Engineer: The target is a VOC domain-containing protein: MNTHEKLNYVEFGARDLAATKAFFSQAFGWTFIDYGPDYTAFDNEGLDGGIYRSELCSRSEQGSALLIFYSDNLLATQTKVEQAGGDLIRPIFDFPGGCRFHFTEPSGNEFAVWSEDRGAG

The starting binder is a nanobody, numbered sequentially along its chain: QVQLQESGGGLVQPGGSLRLSCAASGFTVGDYYMSWVRQAPGEGREWVSSITADDGETYYADSVKGRFTIARDNVKNTLYLLMDSLKSDDTAVYYCARLLYRHRGQPSWGQGTQVTVSS

Backbone model:
């Protein structure tokens, strides 16, 4: 559903589109609609979005927006991310309001996952 | 306002042929990366074929390569999908899609046209 003046669609680049798609499918169950070899779209993942072929990747220390998932079992999600080929760049840490970890997927894009508490893996 | 209207679907026997059309308004089809995407009942959407902006280079999913041809007519502002040697697996609603920009961006679709391959 499109809501006036709300954040609605997210796009990010991936140098290896096939590897990035495989990661999100395995870790988070994403499904995709390809629009040729250089663009793919996903929906029903909290926001709709697209991934385009690019040599650039998103890292928050370089000024990119950080996309953050929610999980009700953070340890289990961290394990799924690792098993899908993600790289933990910041293991689970605490902050006021919860805990989170940061990872990169095979094209080098940074994401995070947060929860109210750590959960049990 | 960007609009896409697919037509030309129908019932056809295996081995038969169809030509789908996608009439476009609000933009020129030759200026954009254009695609055909299909969806079988109960399935996710599947990319079929694309044609690039300007150069008109064409790409095909392995499942349709050699059987389908994507084409465009900039005078009529229409995208086509020529489908030969149709199989029951080709049964689906076919959509044409345009990316927001020449090479990327949120896609826009038409309402689709039904293709049914059945004996």
């Amino acid at each position: 559903m499109n809501t006036h003046e709300k954040l609605n669609y997210v796009e990010f680049g991936a140098r290896d589109l096939a590897a990035t798609k495989a990661f999100f499918s395995q870790a988070f169950g994403w499904t995709f609609i390809d629009y040729g070899p250089d663009y793919t779209a996903f929906d029903n993942e909290g926001l709709d979005g697209g991934i385009y072929r690019s040599e650039l990747c998103s890292r928050s220390e370089q000024g990119s927006a950080l996309l953050i998932f929610y999980s009700d079992n953070l340890l289990a999600t961290q394990t799924k991310v690792e098993q899908a080929g993600g790289d933990l760049i910041r293991p689970i840490f605490d902050f006021p309001g919860g805990c989170r970890f940061h990872f990169t997927e095979p094209s080098g894009n940074e994401f995070a996952v947060w929860s109210e508490d750590r959960g049990a893996g | 306002q960007v609009q896409l209207q697919e037509s030309g679907g129908g019932l056809v026997q295996p081995g038969g042929s169809l030509r789908l059309s996608c009439a476009a308004s609000g933009f020129t089809v030759g200026d954009y990366y254009m695609s055909w995407v299909r969806q079988a009942p109960g399935e996710g959407r599947e990319w079929v074929s694309s044609i690039t902006a300007d150069d008109g280079e064409t790409y095909y999913a392995d499942s349709v390569k050699g059987r389908f041809t994507i084409a465009r007519d900039n005078v009529k502002n229409t995208l086509y999908l020529l489908m030969d040697s149709l199989k029951s697996d080709d049964t689906a609603v076919y959509y044409c899609a345009r990316l927001l920009y020449r090479h990327r961006g949120q896609p826009s679709w038409g309402q689709g046209t039904q293709v049914t391959v059945s004996s």

Analyst: Every structure and outcome here is computed, and none is measured.

Engineer: The first trial is p.Tyr33Phe in CDR1, where the binder's tyrosine lies against target Tyr35 and Gly36. Can this variant out-bind the parent?

Analyst: No, it is predicted to tie, so the parent stays. Phenylalanine keeps both contacts, suggesting that the ring matters more than the hydroxyl.

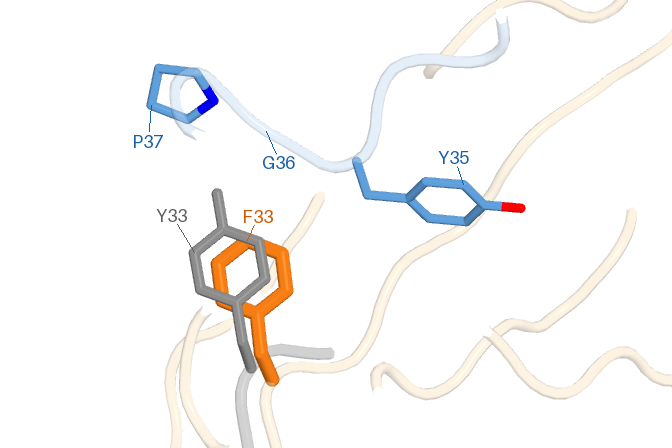
The p.Tyr33Phe change, with the old side chain gray, the new one orange, and target Tyr35, Gly36 and Pro37 blue. Each close-up shows one of several predicted models, with close polar atoms joined by dashes; the text follows the consensus of the predictions, so the two can differ.

Engineer: In CDR3, the Gly105 backbone hydrogen-bonds to target Glu11 and Tyr39, while binder Pro107 rests on target Tyr35. Tighter or looser binding after p.Gly105Ala/p.Pro107Arg?

Analyst: Looser, by prediction, with no reliable placement on the target. Glycine and proline both shape backbones, so either change might distort the loop.

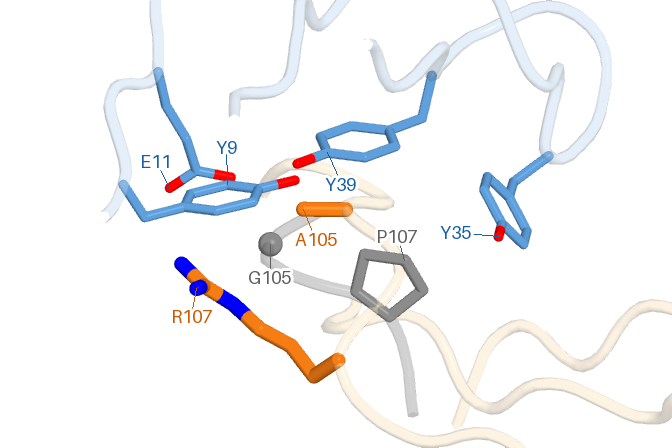
The p.Gly105Ala/p.Pro107Arg variant overlaid on the parent's pose, beside target Tyr9, Glu11, Tyr35 and Tyr39.

Engineer: Would p.Gly105Arg alone, at that same hydrogen-bonding position, count as affinity-maturing?

Analyst: No, it erodes predicted affinity and leaves the binding mode uncertain. Those backbone bonds may require glycine's small size or flexibility.

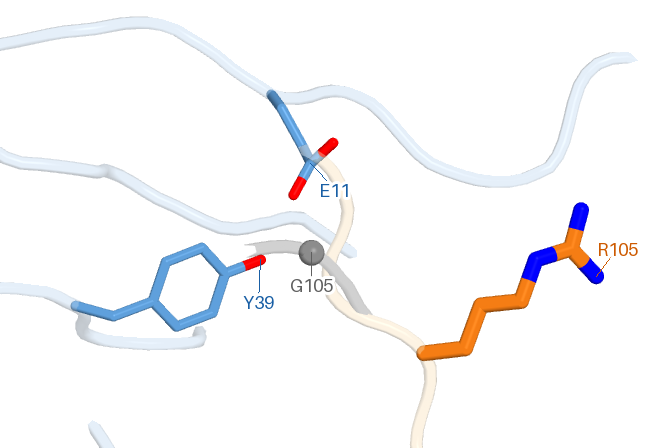
The p.Gly105Arg variant overlaid on the parent's pose, near target Glu11 and Tyr39.

Engineer: Binder Arg104 contacts target Tyr39 and Tyr52, and binder Gln106 meets target Tyr9. Suppose someone swaps in p.Arg104Tyr/p.Gln106Thr. Is that an upgrade?

Analyst: No, a predicted downgrade, and no convincing complex emerges. Losing arginine's reach or charge could matter, but the two changes aren't separated.

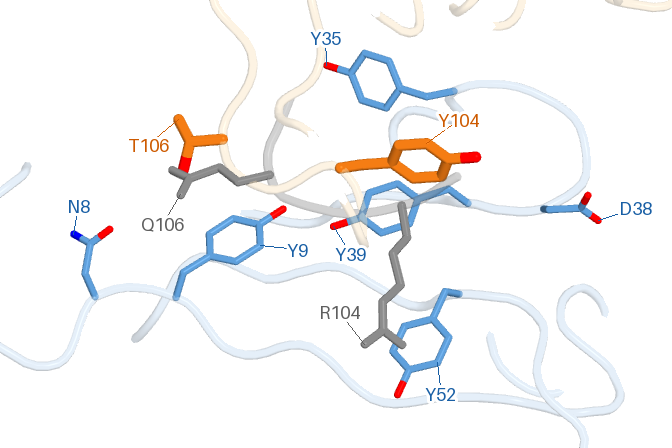
The p.Arg104Tyr/p.Gln106Thr changes among target Tyr9, Tyr39 and Tyr52.

Engineer: Val29 in CDR1 has no lasting target contact. Can p.Val29Leu out-bind the parent?

Analyst: No, the prediction is a tie, and valine stays. Leucine doesn't engage the target either, which probably explains it.

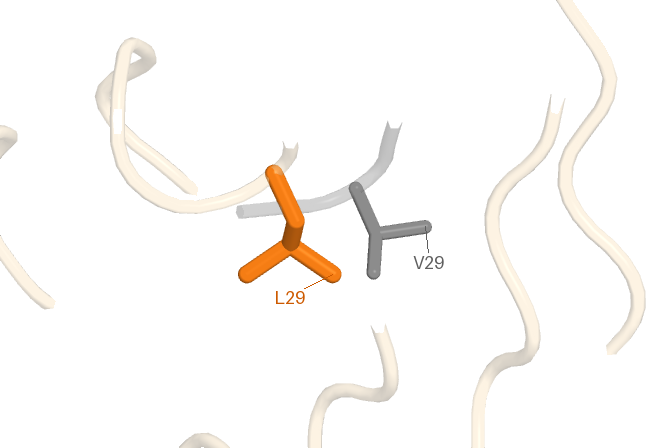
The p.Val29Leu change, with no target residue close enough to draw.

Engineer: Tighter or looser after p.Arg104Pro, which replaces the arginine lying against target Tyr39 and Tyr52?

Analyst: Looser, as modelled, with no dependable new contacts. Proline probably cannot reach those rings and may bend the loop unfavorably.

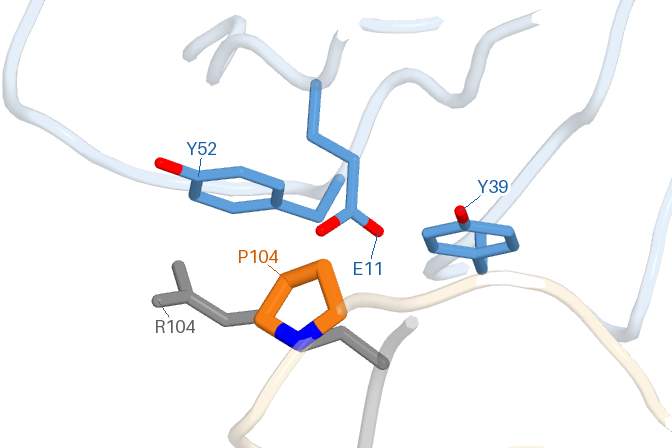
The p.Arg104Pro variant overlaid on the parent's pose, with target Glu11, Tyr39 and Tyr52.

Engineer: Tyr59 in CDR2 has no consistent partner on the target. Would p.Tyr59Val mature affinity?

Analyst: Yes, predicted affinity improves, and this becomes the parent. The valine settles against target Pro37, where a compact hydrophobic group plausibly fits the nonpolar ring better.

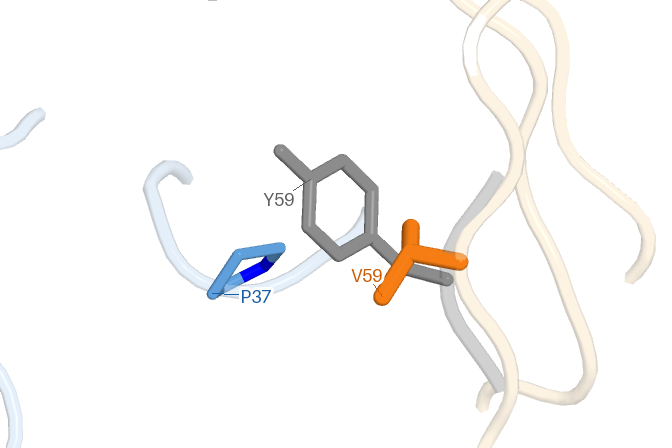
The p.Tyr59Val change beside target Pro37.

Engineer: Binder Tyr33 touches target Tyr35, and Leu99 in CDR3 touches target Tyr35 and Tyr39. Would swapping in p.Tyr33Trp/p.Leu99Lys be an upgrade?

Analyst: No, a large predicted downgrade, without a trustworthy binding geometry. Lysine may bury a charge among aromatic rings, tryptophan may crowd the site, or both.

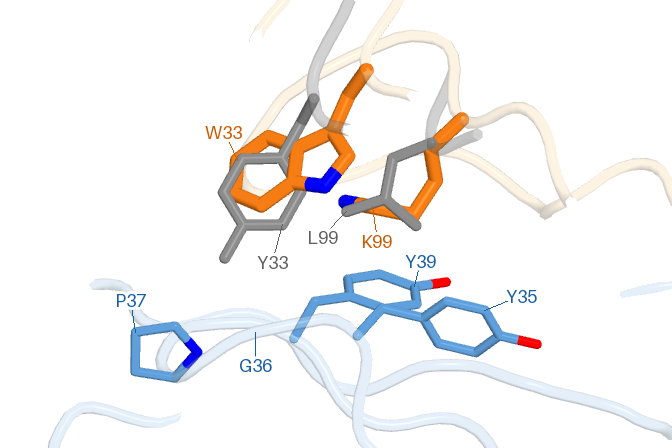
The p.Tyr33Trp/p.Leu99Lys changes with target Tyr35, Gly36, Pro37 and Tyr39.

Engineer: Ser50 in CDR2 grazes target Tyr35 and Gly36, and this parent's Gly105 backbone bonds to target Glu11. Can p.Ser50Tyr/p.Gly105Trp out-bind it?

Analyst: No, it is predicted to fall far short, and its placement is unclear. Both changes put large rings where there is probably little room.

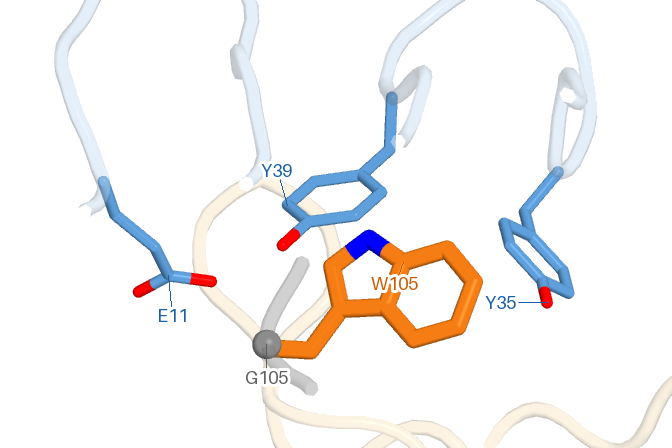
The p.Gly105Trp change near target Glu11, Tyr35 and Tyr39.

Engineer: Binder Leu99 sits against target Tyr35 and Tyr39. Binder Arg104 contacts target Tyr39 and Tyr52, hydrogen-bonding to the latter. Tighter or looser after p.Leu99Ile/p.Arg104Gln?

Analyst: Much looser, by prediction. Isoleucine keeps leucine's partners, but glutamine holds none of arginine's. Binder Gly105 also loses its bond to target Glu11, although binder Trp47 gains contact with target Pro37. That points toward the loss of arginine, without isolating it.

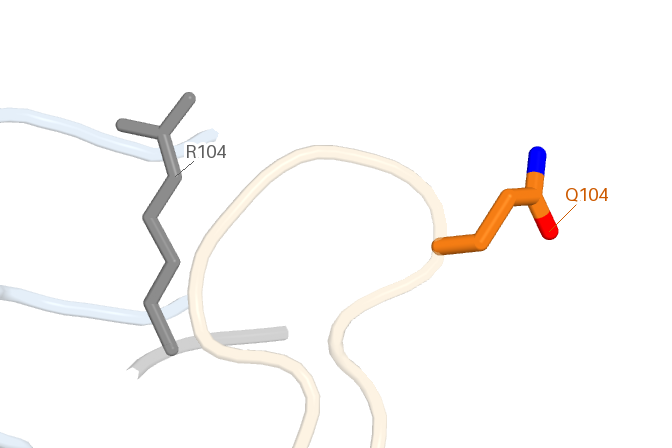
The p.Arg104Gln change, with the parent overlaid on the new pose and no target residue close enough to draw.

Engineer: Would p.Leu99Tyr alone, replacing the leucine against target Tyr35 and Tyr39, be affinity-maturing?

Analyst: No, it sharply erodes computed affinity, and no credible bound arrangement appears. The space by those rings seems to suit leucine better than a larger, more polar side chain.

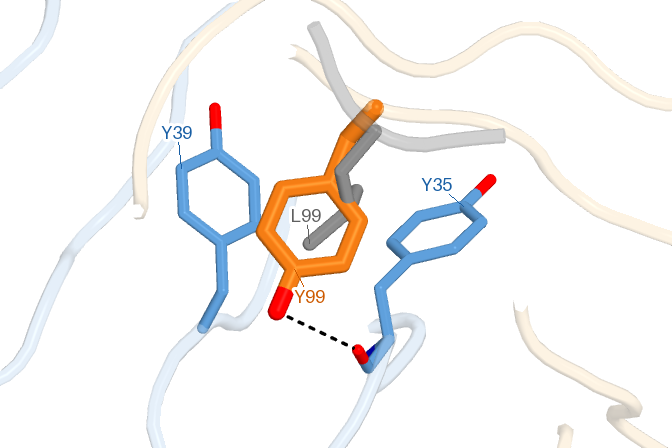
The p.Leu99Tyr change beside target Tyr35 and Tyr39.

Engineer: In CDR3, His103 brushes target Asp38 and Tyr39. Binder Gln106 contacts target Tyr9 and makes a backbone hydrogen bond to target Glu11. Suppose p.His103Leu/p.Gln106Pro goes in. An upgrade?

Analyst: Yes, a predicted upgrade, and both changes carry forward. Leucine lightly contacts target Tyr35, Asp38, Tyr39 and Tyr52, while proline keeps target Tyr9 but loses the hydrogen bond. Binder Arg104 trades target Tyr39 for Glu11, and binder Pro107 gains target Tyr9. Proline may stiffen the loop in a useful shape, though either change could be responsible.

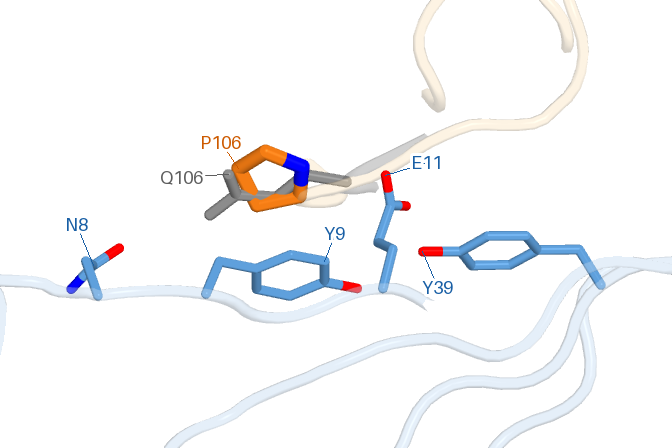
The p.Gln106Pro change with target Asn8, Tyr9, Glu11 and Tyr39.

Engineer: Binder Val59 meets target Pro37, and binder Pro107 meets target Tyr9 and Tyr35. Can p.Val59Asn/p.Pro107Leu out-bind the new parent?

Analyst: No, it falls far short in the prediction, with no settled orientation. Asparagine may be too polar for its neighbor, and losing proline may loosen CDR3.

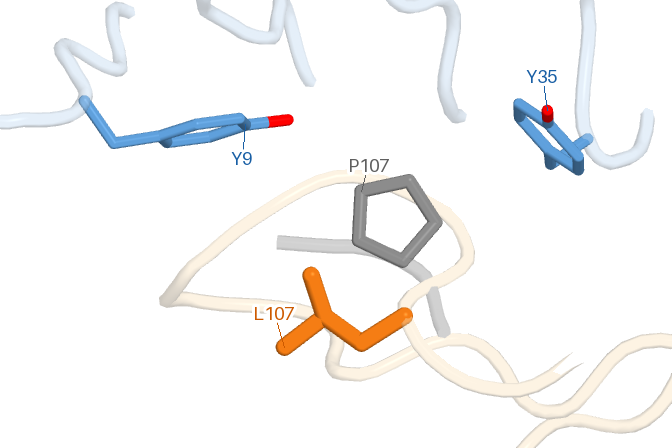
The p.Pro107Leu change near target Tyr9 and Tyr35.

Engineer: Binder Leu103 skims target Tyr35, Asp38, Tyr39 and Tyr52, while binder Arg104 lies against target Glu11 and Tyr52. Tighter or looser after p.Leu103Tyr/p.Arg104Val?

Analyst: Far looser, as computed. The new tyrosine rests on target Asp38, but valine only grazes target Glu11 and Tyr39. Losing a long, positive side chain beside glutamate is a plausible cause, though not an isolated one.

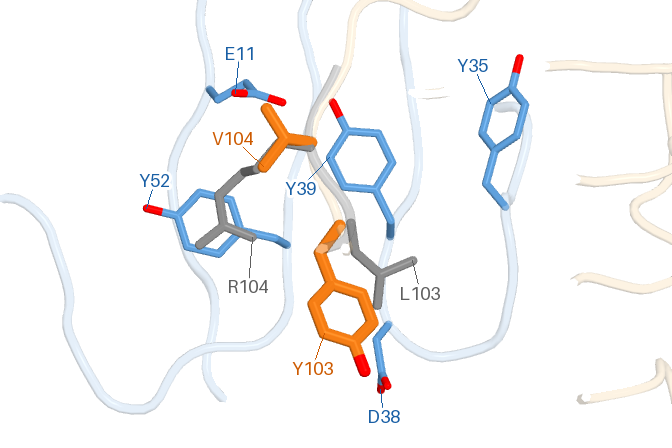
The p.Leu103Tyr/p.Arg104Val changes among target Glu11, Tyr35, Asp38, Tyr39 and Tyr52.

Engineer: Ser35 in CDR1 just reaches target Tyr35, and binder Arg104 still contacts target Glu11 and Tyr52. Would p.Ser35Phe/p.Arg104Tyr mature affinity?

Analyst: No, expected affinity drops steeply, and the complex is poorly defined. Phenylalanine may crowd target Tyr35, while the other change again removes arginine's charge.

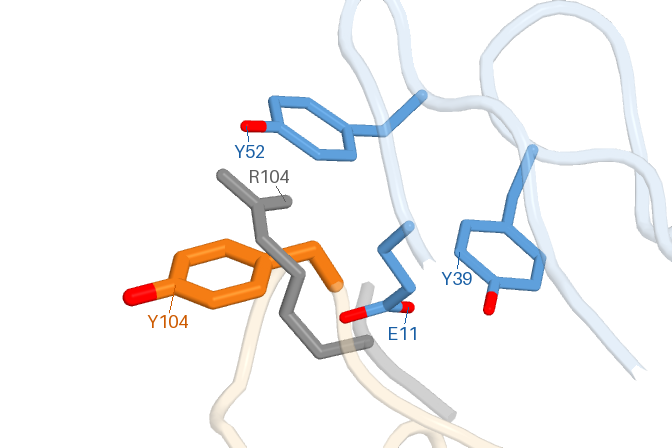
The p.Arg104Tyr change beside target Glu11, Tyr39 and Tyr52.

Engineer: Binder Val59 rests on target Pro37, while Arg102 in CDR3 has no persistent contact. Would p.Val59Ile/p.Arg102Phe be an upgrade?

Analyst: Yes, a modelled upgrade, and it becomes the parent. Isoleucine only brushes target Pro37 and phenylalanine finds no regular partner, although binder Leu103 now sits more firmly on target Asp38. These contacts don't clearly explain the gain.

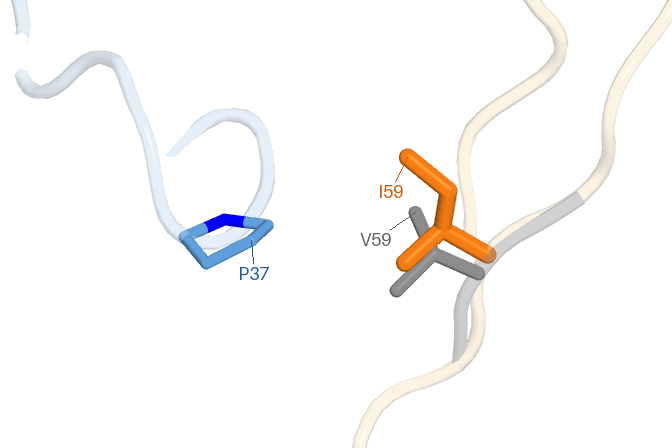
The p.Val59Ile change beside target Pro37.

Engineer: Binder Tyr33 now lies against target Tyr35 and hydrogen-bonds to its backbone. Binder Leu99 contacts target Tyr35 and Tyr39. Can p.Tyr33Thr/p.Leu99Met out-bind this parent?

Analyst: No, predicted binding falls far short, and the binder cannot be placed reliably. Threonine probably lacks the ring's reach, and methionine may fit less snugly than leucine.

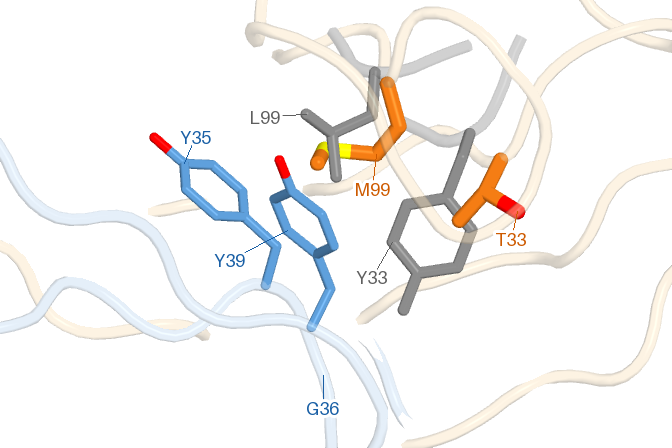
The p.Tyr33Thr/p.Leu99Met changes with target Tyr35, Gly36 and Tyr39.

Engineer: Which design is best overall?

Analyst: The one carrying p.Tyr59Ile/p.Arg102Phe/p.His103Leu/p.Gln106Pro, predicted to bind far better than the start, with a confidently modelled interface: QVQLQESGGGLVQPGGSLRLSCAASGFTVGDYYMSWVRQAPGEGREWVSSITADDGETIYADSVKGRFTIARDNVKNTLYLLMDSLKSDDTAVYYCARLLYFLRGPPSWGQGTQVTVSS

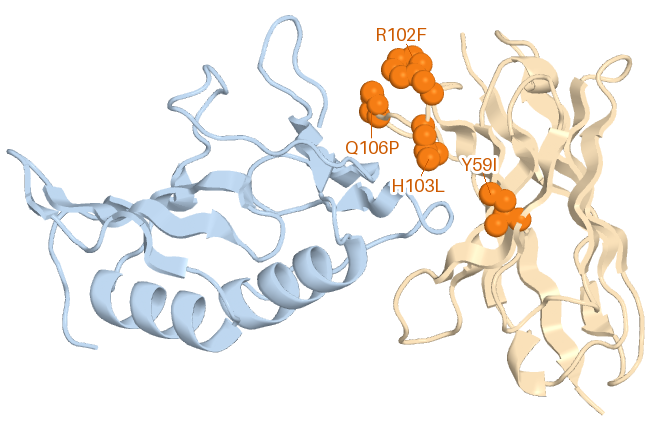
The final complex, with the target pale blue, the binder pale orange and side chains that differ from the start as orange spheres.

Engineer: What does this target want from a binder?

Analyst: The predictions favor surrounding target Tyr35 with an aromatic ring at binder position 33, leucine at 99 and proline at 107. Binder Ala97 and framework Val37, Trp47 and Trp109 complete that packing, and framework Arg45 forms a salt bridge with target Asp43, though no trial varies these.

In CDR3, they favor Arg104 against target Glu11 and Tyr52, and binder Gly105 for backbone bonds to target Glu11 and Tyr39. Binder position 59 prefers a branched hydrophobic residue near target Pro37. Binder Leu103 with Pro106, and Ile59 with Phe102, are supported only as pairs.

They argue against replacing binder Arg104, enlarging Gly105 or putting tyrosine at 99. Less certainly, because the changes come paired, they also disfavor charge at binder position 99, bulky rings at 35 or 50, and losing Pro107.